The target is a bacterial RNA polymerase sigma factor: MNPRTERLTVDEAWQRFQATKDGVARDWLVVHYASLVKFVAGRLSAGLPKRVETNDLVSAGVVGLVQAIDRYTPTAGVKFESYAVPRIRGAILDSLRSLDWVPRSVRARSRQVEVAITDLQNEFGRPATDAEIAERLKISAEELHEWLSDVASSAIGPLDHVAMDSHAMPDSSDFQRATNPDAAMESGELRRTMHEAIRKLPERERTTLLLYYEENLTFAQIGEVLDVTESRVSQIHAKAVLQMRGYLAAADFR

The starting design is a nanobody, numbered sequentially along its chain: DVQLQESGGGSVQAGGSLTLSCTASGLTSGNYIMGWYRQAPGKERELIATIFDESYILYKDSVQGRFIITRDNTGDNTKSTVTLQMNRLKPEDTAVYYCNTLDVVTGIQTWGQGTRVTVSS

The predicted pose of the binder on its target:
């Protein structure tokens, strides 16, 4: 496929593919945008156990990339990368959900932290601090951070899952999701509830979610912004996700 | 390195069917698109069909509805077999058919030796 890549521009490849669905142009585009799949997979792998192979994430993401290439039209003025990233991420997350990679003890700890956060917020009328959460769980703050690091590998993608599959119904309009960042949150009542829940997060947690999901920063880049380690960003992200789960569960049942 | 083993060519009369098979070995991941190209005498090699998995397949318009590509992988993704079922063959389908793999990450392609298909009118 590659012997003529130095003679095609990206615009020429898109024009050929969109005019005739030319398979050579399609393959050129896939190779050209392959670094985007590696980028998204790299962002997601930061919170995963080492036993999760990065190549498996890339392979899953290629499905999302190929589908994005097939469906993309430039008529909305949205760059392909902005259109494709959520689809690549969704494909990788779908693949991860089919794996039973979360140990039972980590799942139990995840639930305990989620419940503690939710209970303390209801009692205090404000978000609980890490020290308050640790005290409720009868563990040290250092142990809480270890638990959050373990949970980070189990929490990969839960906010994306809720935003994308709000009523067990995947978004049927990939174009609308790509051309409008709010498209992933167009499930009316769920989207409103998520926005309200995000506003209730402590500032650091809220900033971490916004930088990660809206600005597409890596945990390392977020660490630079917040002046904390990448590992600490992973812990903050896990805490934010568990807090969001608690808010959304309460809204759905109360 | 990827190695390709092709089979299934031959001669048929117009309206007949043939099945081409290609097994790729030495794959290092699931990051490969596989497919079939063909080259008629005096013409450039053209893409006929490609497949990543069962949910993503592309056909050239002139073979859509007549050709069916399928793919089966080993569980460890070190081997993959792609099959092209060619139905209602026409003399215009006469060509050498080449199996192809494309490594999505590196852009490196591997080509089969080619399998001759002759369709008599």
């Amino acid at each position: 496929m590659n012997p003529r890549t130095e003679r095609l521009t990206v615009d020429e490849a898109w024009q050929r593919f969109q005019a005739t669905k030319d398979g050579v142009a399609r393959d050129w585009l896939v190779v050209h945008y392959a670094s985007l799949v590696k980028f998204v997979a790299g962002r997601l792998s930061a919170g995963l156990p080492k036993r999760v192979e990065t190549n498996d994430l890339v392979s899953a993401g290629v499905v999302g990339l190929v589908q994005a290439i097939d469906r993309y039209t430039p008529t909305a003025g949205v760059k392909f990368e902005s259109y494709a990233v959520p689809r690549i991420r969704g494909a990788i997350l779908d693949s991860l959900r089919s794996l039973d990679w979360v140990p039972r003890s980590v799942r139990a700890r995840s639930r305990q932290v989620e419940v503690a956060i939710t209970d303390l917020q209801n009692e205090f009328g404000r978000p609980a601090t890490d020290a308050e959460i640790a005290e409720r769980l009868k563990i040290s703050a250092e142990e809480l951070h270890e638990w959050l690091s373990d949970v980070a590998s189990s929490a990969i993608g839960p906010l994306d899952h809720v935003a994308m599959d709000s009523h067990a119904m995947p978004d049927s309009s990939d174009f609308q999701r790509a051309t409008n960042p709010d498209a992933a949150m167009e499930s009316g009542e769920l989207r409103r509830t998520m926005h309200e829940a995000i506003r209730k997060l402590p500032e650091r947690e809220r900033t971490t979610l916004l930088l990660y999901y809206e600005e597409n920063l890596t945990f390392a880049q977020i660490g630079e912004v917040l002046d904390v380690t990448e590992s600490r960003v992973s812990q903050i992200h896990a805490k934010a996700v568990l807090q969001m789960r608690g808010y959304l569960a309460a809204a759905d049942f109360r | 390195d990827v190695q390709l083993q092709e089979s299934g060519g031959g001669s048929v009369q117009a309206g007949g069917s043939l099945t081409l098979s290609c097994t790729a070995s030495g794959l290092t991941s699931g990051n490969y698109i596989m497919g079939w190209y063909r080259q008629a005498p005096g013409k450039e090699r053209e893409l006929i069909a490609t497949i990543f998995d069962e949910s993503y397949i592309l056909y050239k318009d002139s073979v859509q509805g007549r050709f069916i590509i399928t793919r089966d992988n080993t569980g460890d993704n070190t081997k993959s077999t792609v099959t092209l079922q060619m139905n209602r063959l026409k003399p215009e389908d006469t060509a050498v058919y080449y199996c192809n793999t494309l490594d999505v990450v590196t852009g490196i392609q591997t080509w089969g030796q080619g399998t001759r298909v002759t369709v008599s009118s």

Every structure and binding effect described here comes from computation, not from measurement.

Would G107L be expected to mature affinity? The binder's G107, in CDR3, only grazes the target's N2 and V31.

No, predicted affinity erodes sharply, and the starting design stays. The variant cannot be placed reliably on the target. Glycine takes almost no room and permits unusual backbone angles, so leucine may crowd the interface or distort the loop.

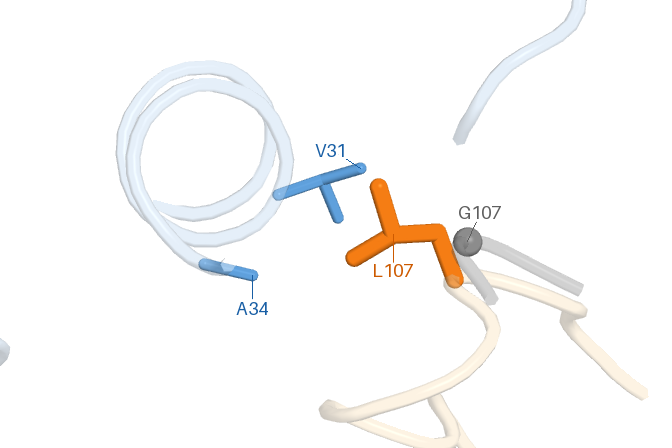
G107L is superimposed near target V31 and A34, with the old side chain gray, the new one orange and target residues blue. In every panel, a dashed line is a polar contact in that particular model; the description keeps to bonds found in a majority of the models.

Would ordering N31Y give you a better predicted binder? In CDR1, the binder's N31 rests against target V58 and hydrogen bonds to target S59, including its backbone.

No, it is predicted to be a worse binder, so the mutation is dropped. Its pose is uncertain, but the long tyrosine ring probably cannot reproduce the close hydrogen bonds of a compact amide.

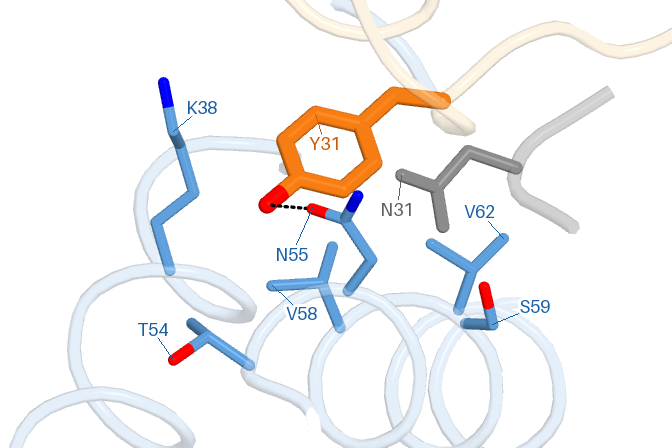
N31Y is shown with target K38, T54, N55, V58, S59 and V62.

Should you worry that S29G/L58I might wreck binding? The binder's S29 in CDR1 lies against target N55, and its L58 in CDR2 against target R26.

Yes, binding is predicted to worsen, and the starting design remains in place. No dependable pose emerges. Glycine removes a small contact and isoleucine reshapes another, but the cost cannot be assigned to either alone.

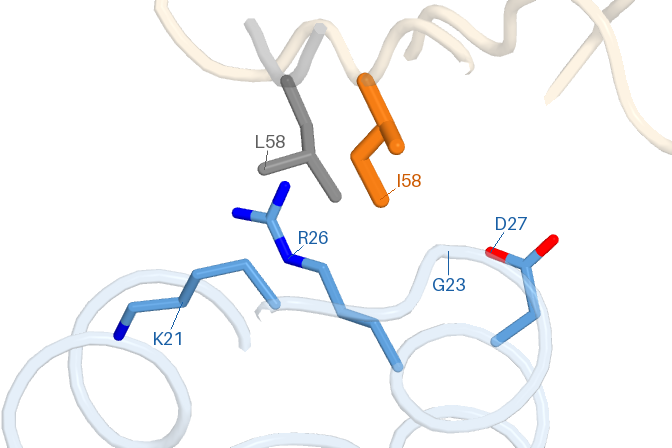
L58I is shown with target K21, G23, R26 and D27.

Does I33L/F52L impair predicted binding? The binder's I33 in CDR1 brushes target D27 and V30, while F52 in CDR2 sits on target V62 and V63.

No, it improves predicted binding, and this becomes the best design so far. L52 keeps both valine contacts, and L33 lightly touches target R26, V30 and V66. New hydrogen bonds join the binder's S55 backbone to target Q67, its Y56 to target D70 and its Q109 to target D27, although L58 loses its packing against target R26. Together, the two leucines may let the binder settle more closely on the hydrophobic surface.

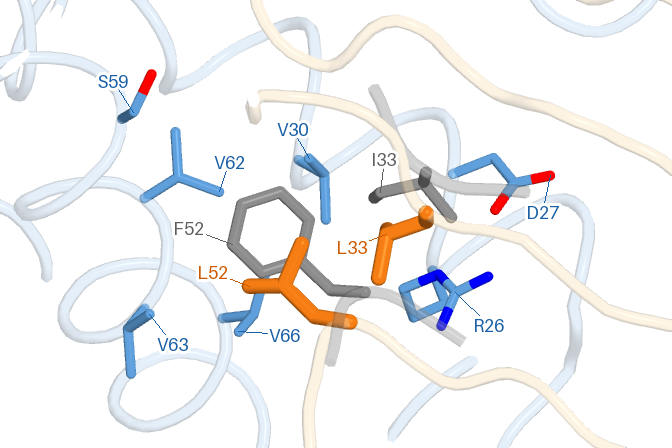
I33L/F52L is shown with target R26, D27, V30, S59, V62, V63 and V66.

If the binder also carried L102Y/V104F, would its predicted binding get stronger? Both positions are in CDR3, where L102 contacts target D27 and V31, and V104 contacts target V30 and V62.

No, it is predicted to weaken greatly instead, and the pair is discarded. The modelling finds no convincing arrangement for the complex. Two aromatic rings may be more than this stretch of helical surface can accommodate, though their separate effects are unknown.

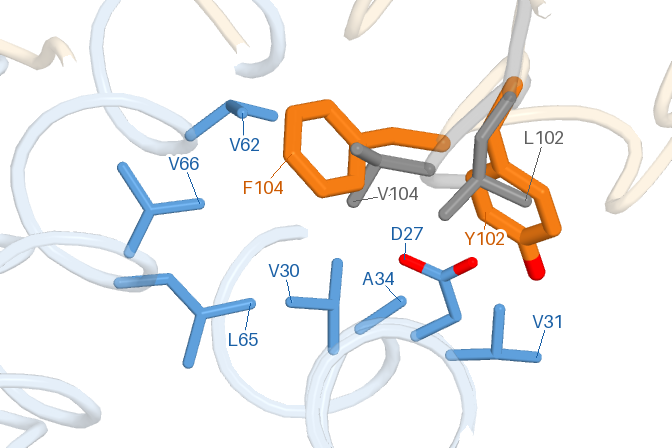
L102Y/V104F is superimposed near target D27, V30, V31, A34, V62, L65 and V66.

In what direction, if any, would Q109F move predicted binding? The binder's Q109, in CDR3, hydrogen bonds to target D27.

Steeply downward in the prediction, so glutamine stays. F109 does lie against target N2, P3, R4 and D27, but its ring cannot donate a hydrogen bond. Covering a carboxylate while removing its polar partner probably costs more than the added packing returns.

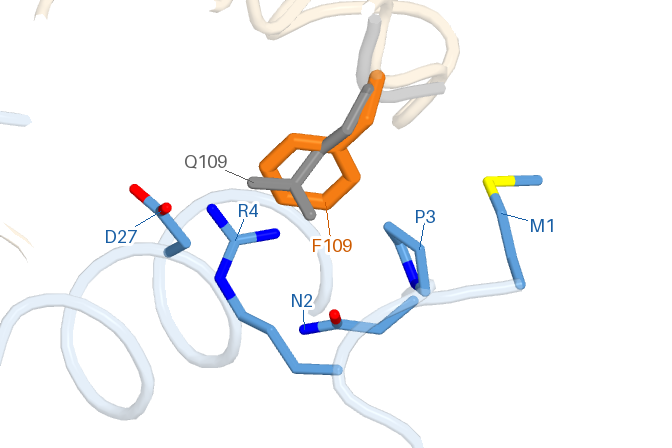
Q109F is shown with target M1, N2, P3, R4 and D27.

Would V104I count as an affinity-maturing change? The binder's V104 nestles against target V30 and V62.

No, computed affinity erodes severely, and valine is retained. The variant has no trustworthy pose. Isoleucine is just as suited to hydrophobic neighbors and only one carbon larger, which suggests that space is very tight here. That would also fit the earlier loss with the pair containing phenylalanine.

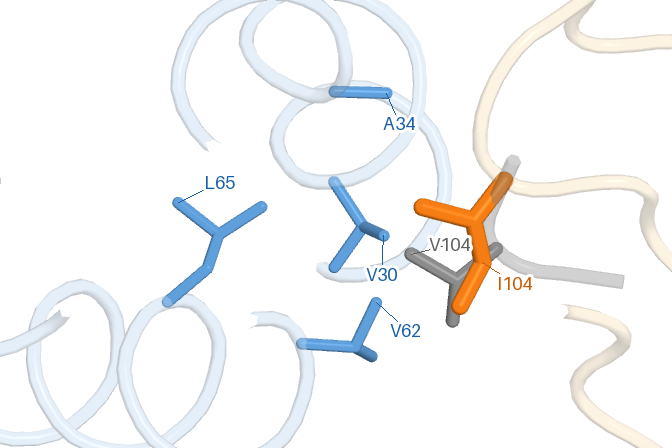
V104I is shown with target V30, A34, V62 and L65.

Would ordering T106E get you a better binder than you now have? The binder's T106, in CDR3, makes no lasting contact with the target.

Yes, a better binder is predicted, and T106E joins the best design so far. E106 makes no lasting contact either. Elsewhere, the binder's L33 now packs against target V66, and its Y56 loses the hydrogen bond to target D70. These contacts do not explain the gain, which may come indirectly from loop shape or charge.

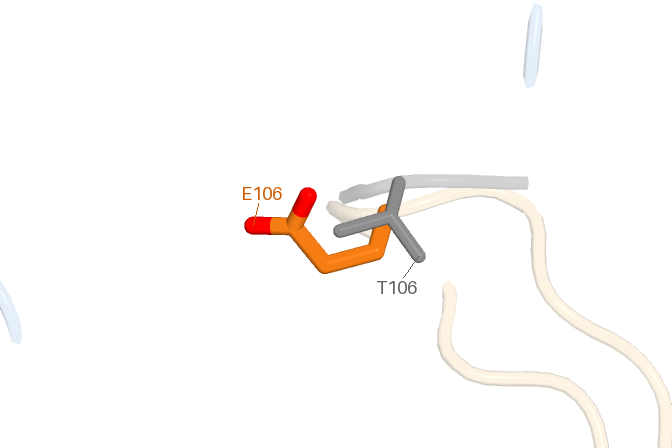
T106E is shown with no target residue close enough to draw.

Is there reason to fear that V105I might ruin binding? Also in CDR3, the binder's V105 leans on target K38.

No, it is expected to enhance binding, and it is carried forward. I105 keeps K38 and reaches target V37, V58 and V62. The binder's Y56 regains its hydrogen bond to target D70 and packs against it, while L33 loses packing with target V30 and V66. The extra carbon seems to find hydrophobic surface that valine could not reach, although the same mutation fared badly one position earlier.

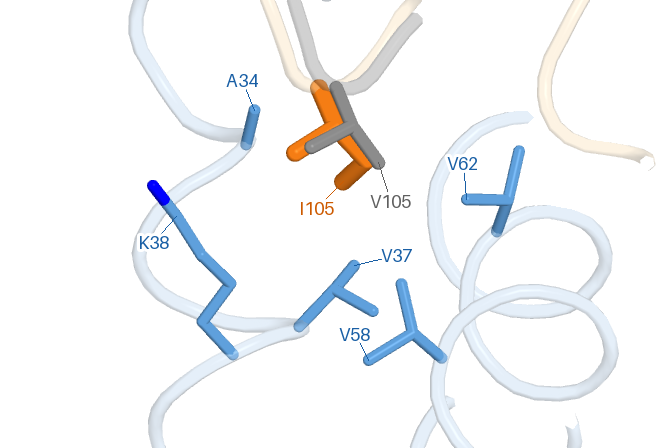
V105I is shown with target A34, V37, K38, V58 and V62.

Does L33T/I105E impair binding in the model? The binder's L33 now just skims target R26 and V66, whereas I105 contacts target V37, K38, V58 and V62.

Yes, modelled binding is badly impaired, and neither mutation is kept. The binder adopts a different pose, with T33 against target V31 and E105 lacking any stable partner. A charged glutamate is likely a poor match for three valines, even with a lysine nearby, but T33 may share the blame.

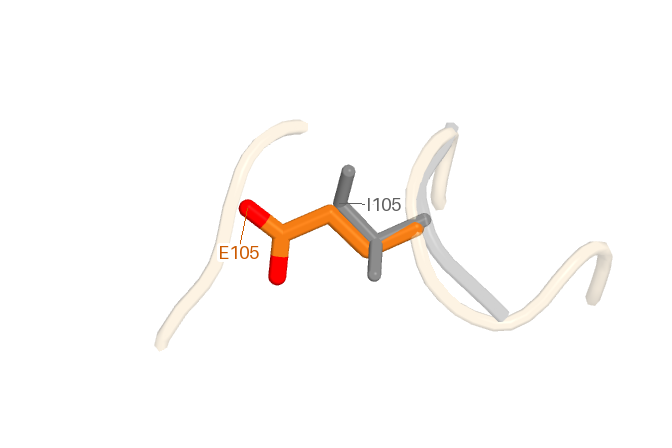
I105E is shown with the two designs superimposed and no target residue close enough to draw.

If the binder carried S55R/L58T, would it be expected to bind more strongly? In CDR2, its S55 makes a backbone hydrogen bond to target Q67, and L58 has only glancing contact with target K21, R26 and D70.

Yes, predicted binding gets stronger, making this the best design so far. R55 keeps the Q67 bond and adds packing against target V63, while T58 merely grazes target D70. The binder's T50 and Y56 both gain hydrogen bonds to target R26, with Y56 giving up its bond to D70, and L33 returns to target V66. Arginine's long stem may cover the valine while the smaller threonine frees space around R26, but neither mutation is tested alone.

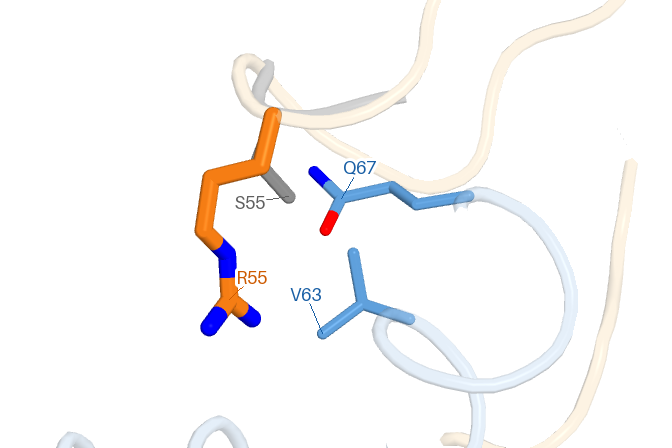
S55R is shown with target V63 and Q67.

Which way, if at all, would N31T/L52Q move predicted binding? The binder's N31 hydrogen bonds to target S59, and L52 covers target V62 and V63.

Far downward, the prediction says, and the pair is set aside. The binder's placement becomes uncertain. Threonine may be too short to keep the serine bond, and glutamine brings a polar amide to a hydrophobic patch. Either or both could account for the loss.

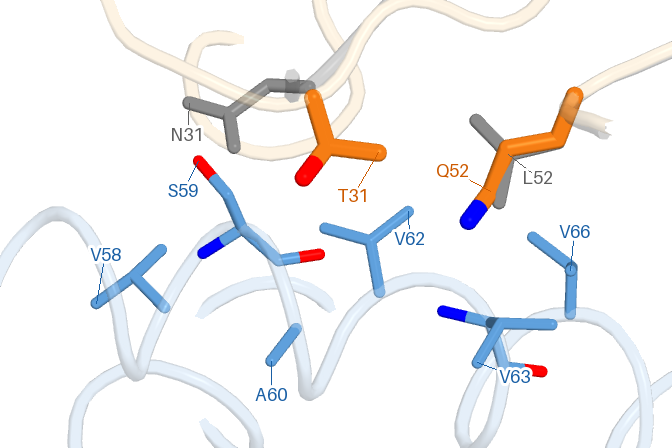
N31T/L52Q is superimposed near target V58, S59, A60, V62, V63 and V66.

Would G30S be considered an affinity-maturing mutation? In CDR1, the binder's G30 hydrogen bonds through its backbone to target S59.

No, predicted affinity stays about flat, and the best design so far keeps its glycine. S30 also hydrogen bonds to S59, so the small polar side chain appears to be tolerated without adding a new partner.

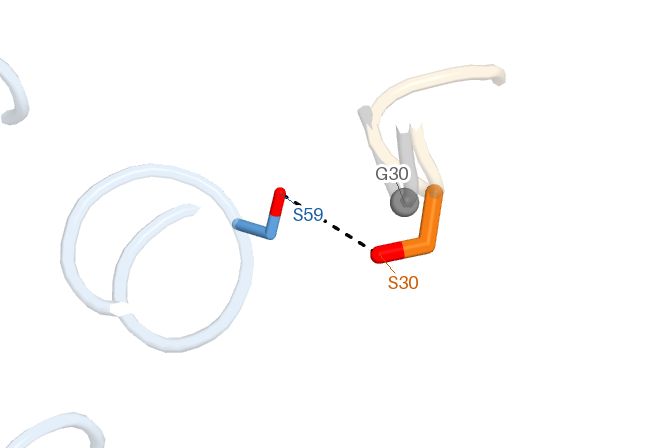
G30S is shown with target S59.

Would an order for L102A bring you a better binder? The binder's L102 presses against target P3, D27 and V31.

No, a much worse binder is predicted, so leucine stays. No well-defined pose is found. Alanine probably leaves a gap where leucine bridged the target's N-terminal end and the helix carrying V31. Since the pair containing tyrosine also fared poorly, a medium-sized hydrophobic side chain seems the best fit.

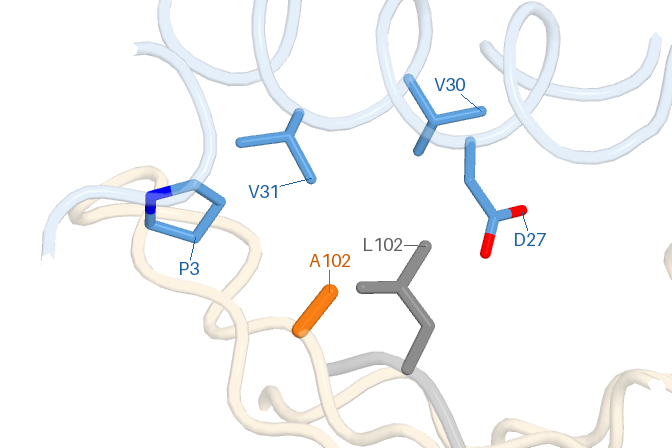
L102A is shown with target P3, D27, V30 and V31.

Should you be concerned that T58E/I105L might spoil binding? The binder's T58 is at the fringe of target D70, and I105 now rests on target V58 and V62.

Yes, binding is expected to worsen, and the pair is not adopted. E58 puts a negative charge close to target D70, while L105 contacts target K38 and V58 but no longer V62. The binder's Y56 recovers its hydrogen bond to D70. Charge repulsion, the altered hydrophobic fit or both may outweigh that bond.

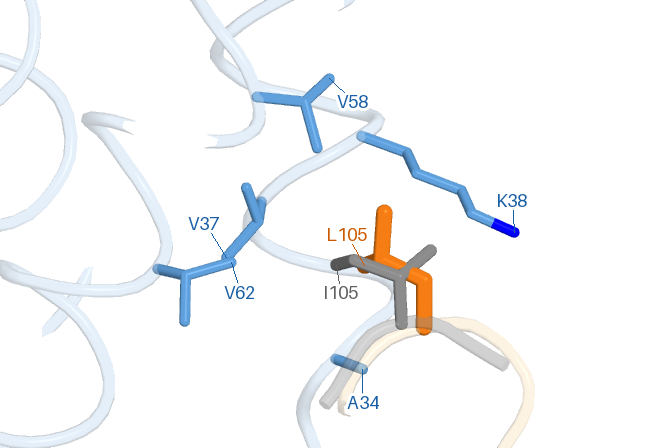
I105L is shown with target A34, V37, K38, V58 and V62.

Does R55Y/G107L impair predicted binding? The binder's R55 lies on target V63 and bonds through its backbone to target Q67, while G107 faintly touches target M1, N2, P3 and V31.

Yes, predicted binding is heavily impaired, and the best design so far is unchanged. The complex cannot be modelled with confidence. G107L alone caused a large loss in the starting design and may be enough to explain this one, so little can be concluded about tyrosine at position 55.

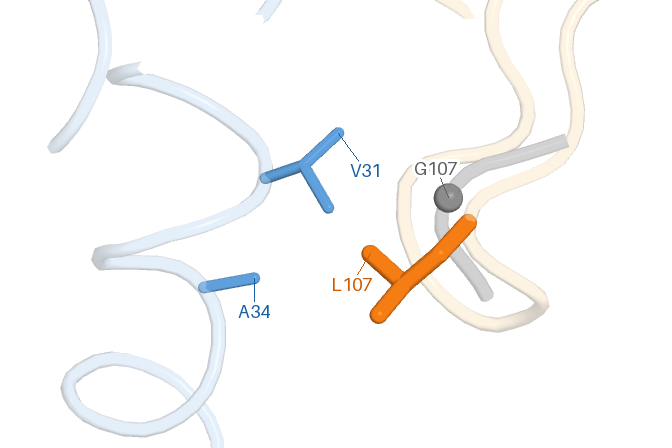
G107L is superimposed near target V31 and A34.

The best design overall carries I33L/F52L/S55R/L58T/V105I/T106E. It is predicted to bind far better than the starting design, with a confidently modelled interface.

Its sequence is: DVQLQESGGGSVQAGGSLTLSCTASGLTSGNYLMGWYRQAPGKERELIATILDERYITYKDSVQGRFIITRDNTGDNTKSTVTLQMNRLKPEDTAVYYCNTLDVIEGIQTWGQGTRVTVSS

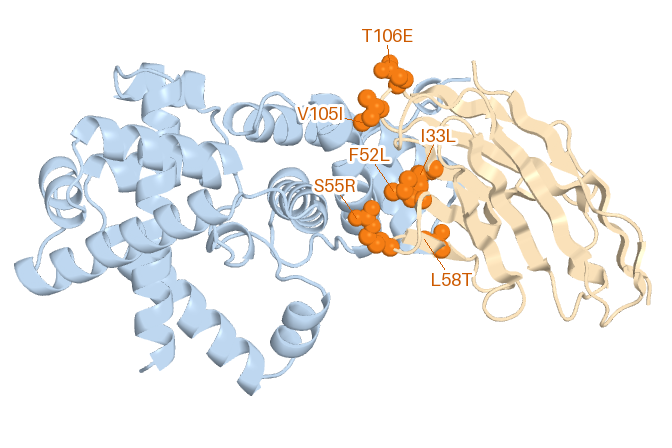
The final complex shows the target in pale blue, the binder in pale orange and side chains that differ from the start as orange spheres.

The predictions favor a binder that covers this target's valine-rich helices with closely sized aliphatic side chains. In CDR3, that means L102 against target P3, D27 and V31, V104 against target V30 and V62, and I105 against target V58 and V62. The binder's L52 covers target V62 and V63, and its L33 meets target V66, although those two leucines were only introduced together.

Around this core, the predictions favor hydrogen bond partners: the binder's N31 and G30 backbone for target S59, Q109 and framework Y37 for target D27, T50 and Y56 for target R26, and the R55 backbone for target Q67. Glutamate at binder position 106 is favored too, without a direct contact to explain it.

The predictions argue against extra bulk at binder positions 104 and 107, trimming L102 to alanine, and replacing N31 or Q109 with an aromatic ring. Less certainly, because the evidence comes from paired mutations, they also discourage polar or charged side chains at binder positions 52 and 105, and an acidic residue at 58 beside target D70.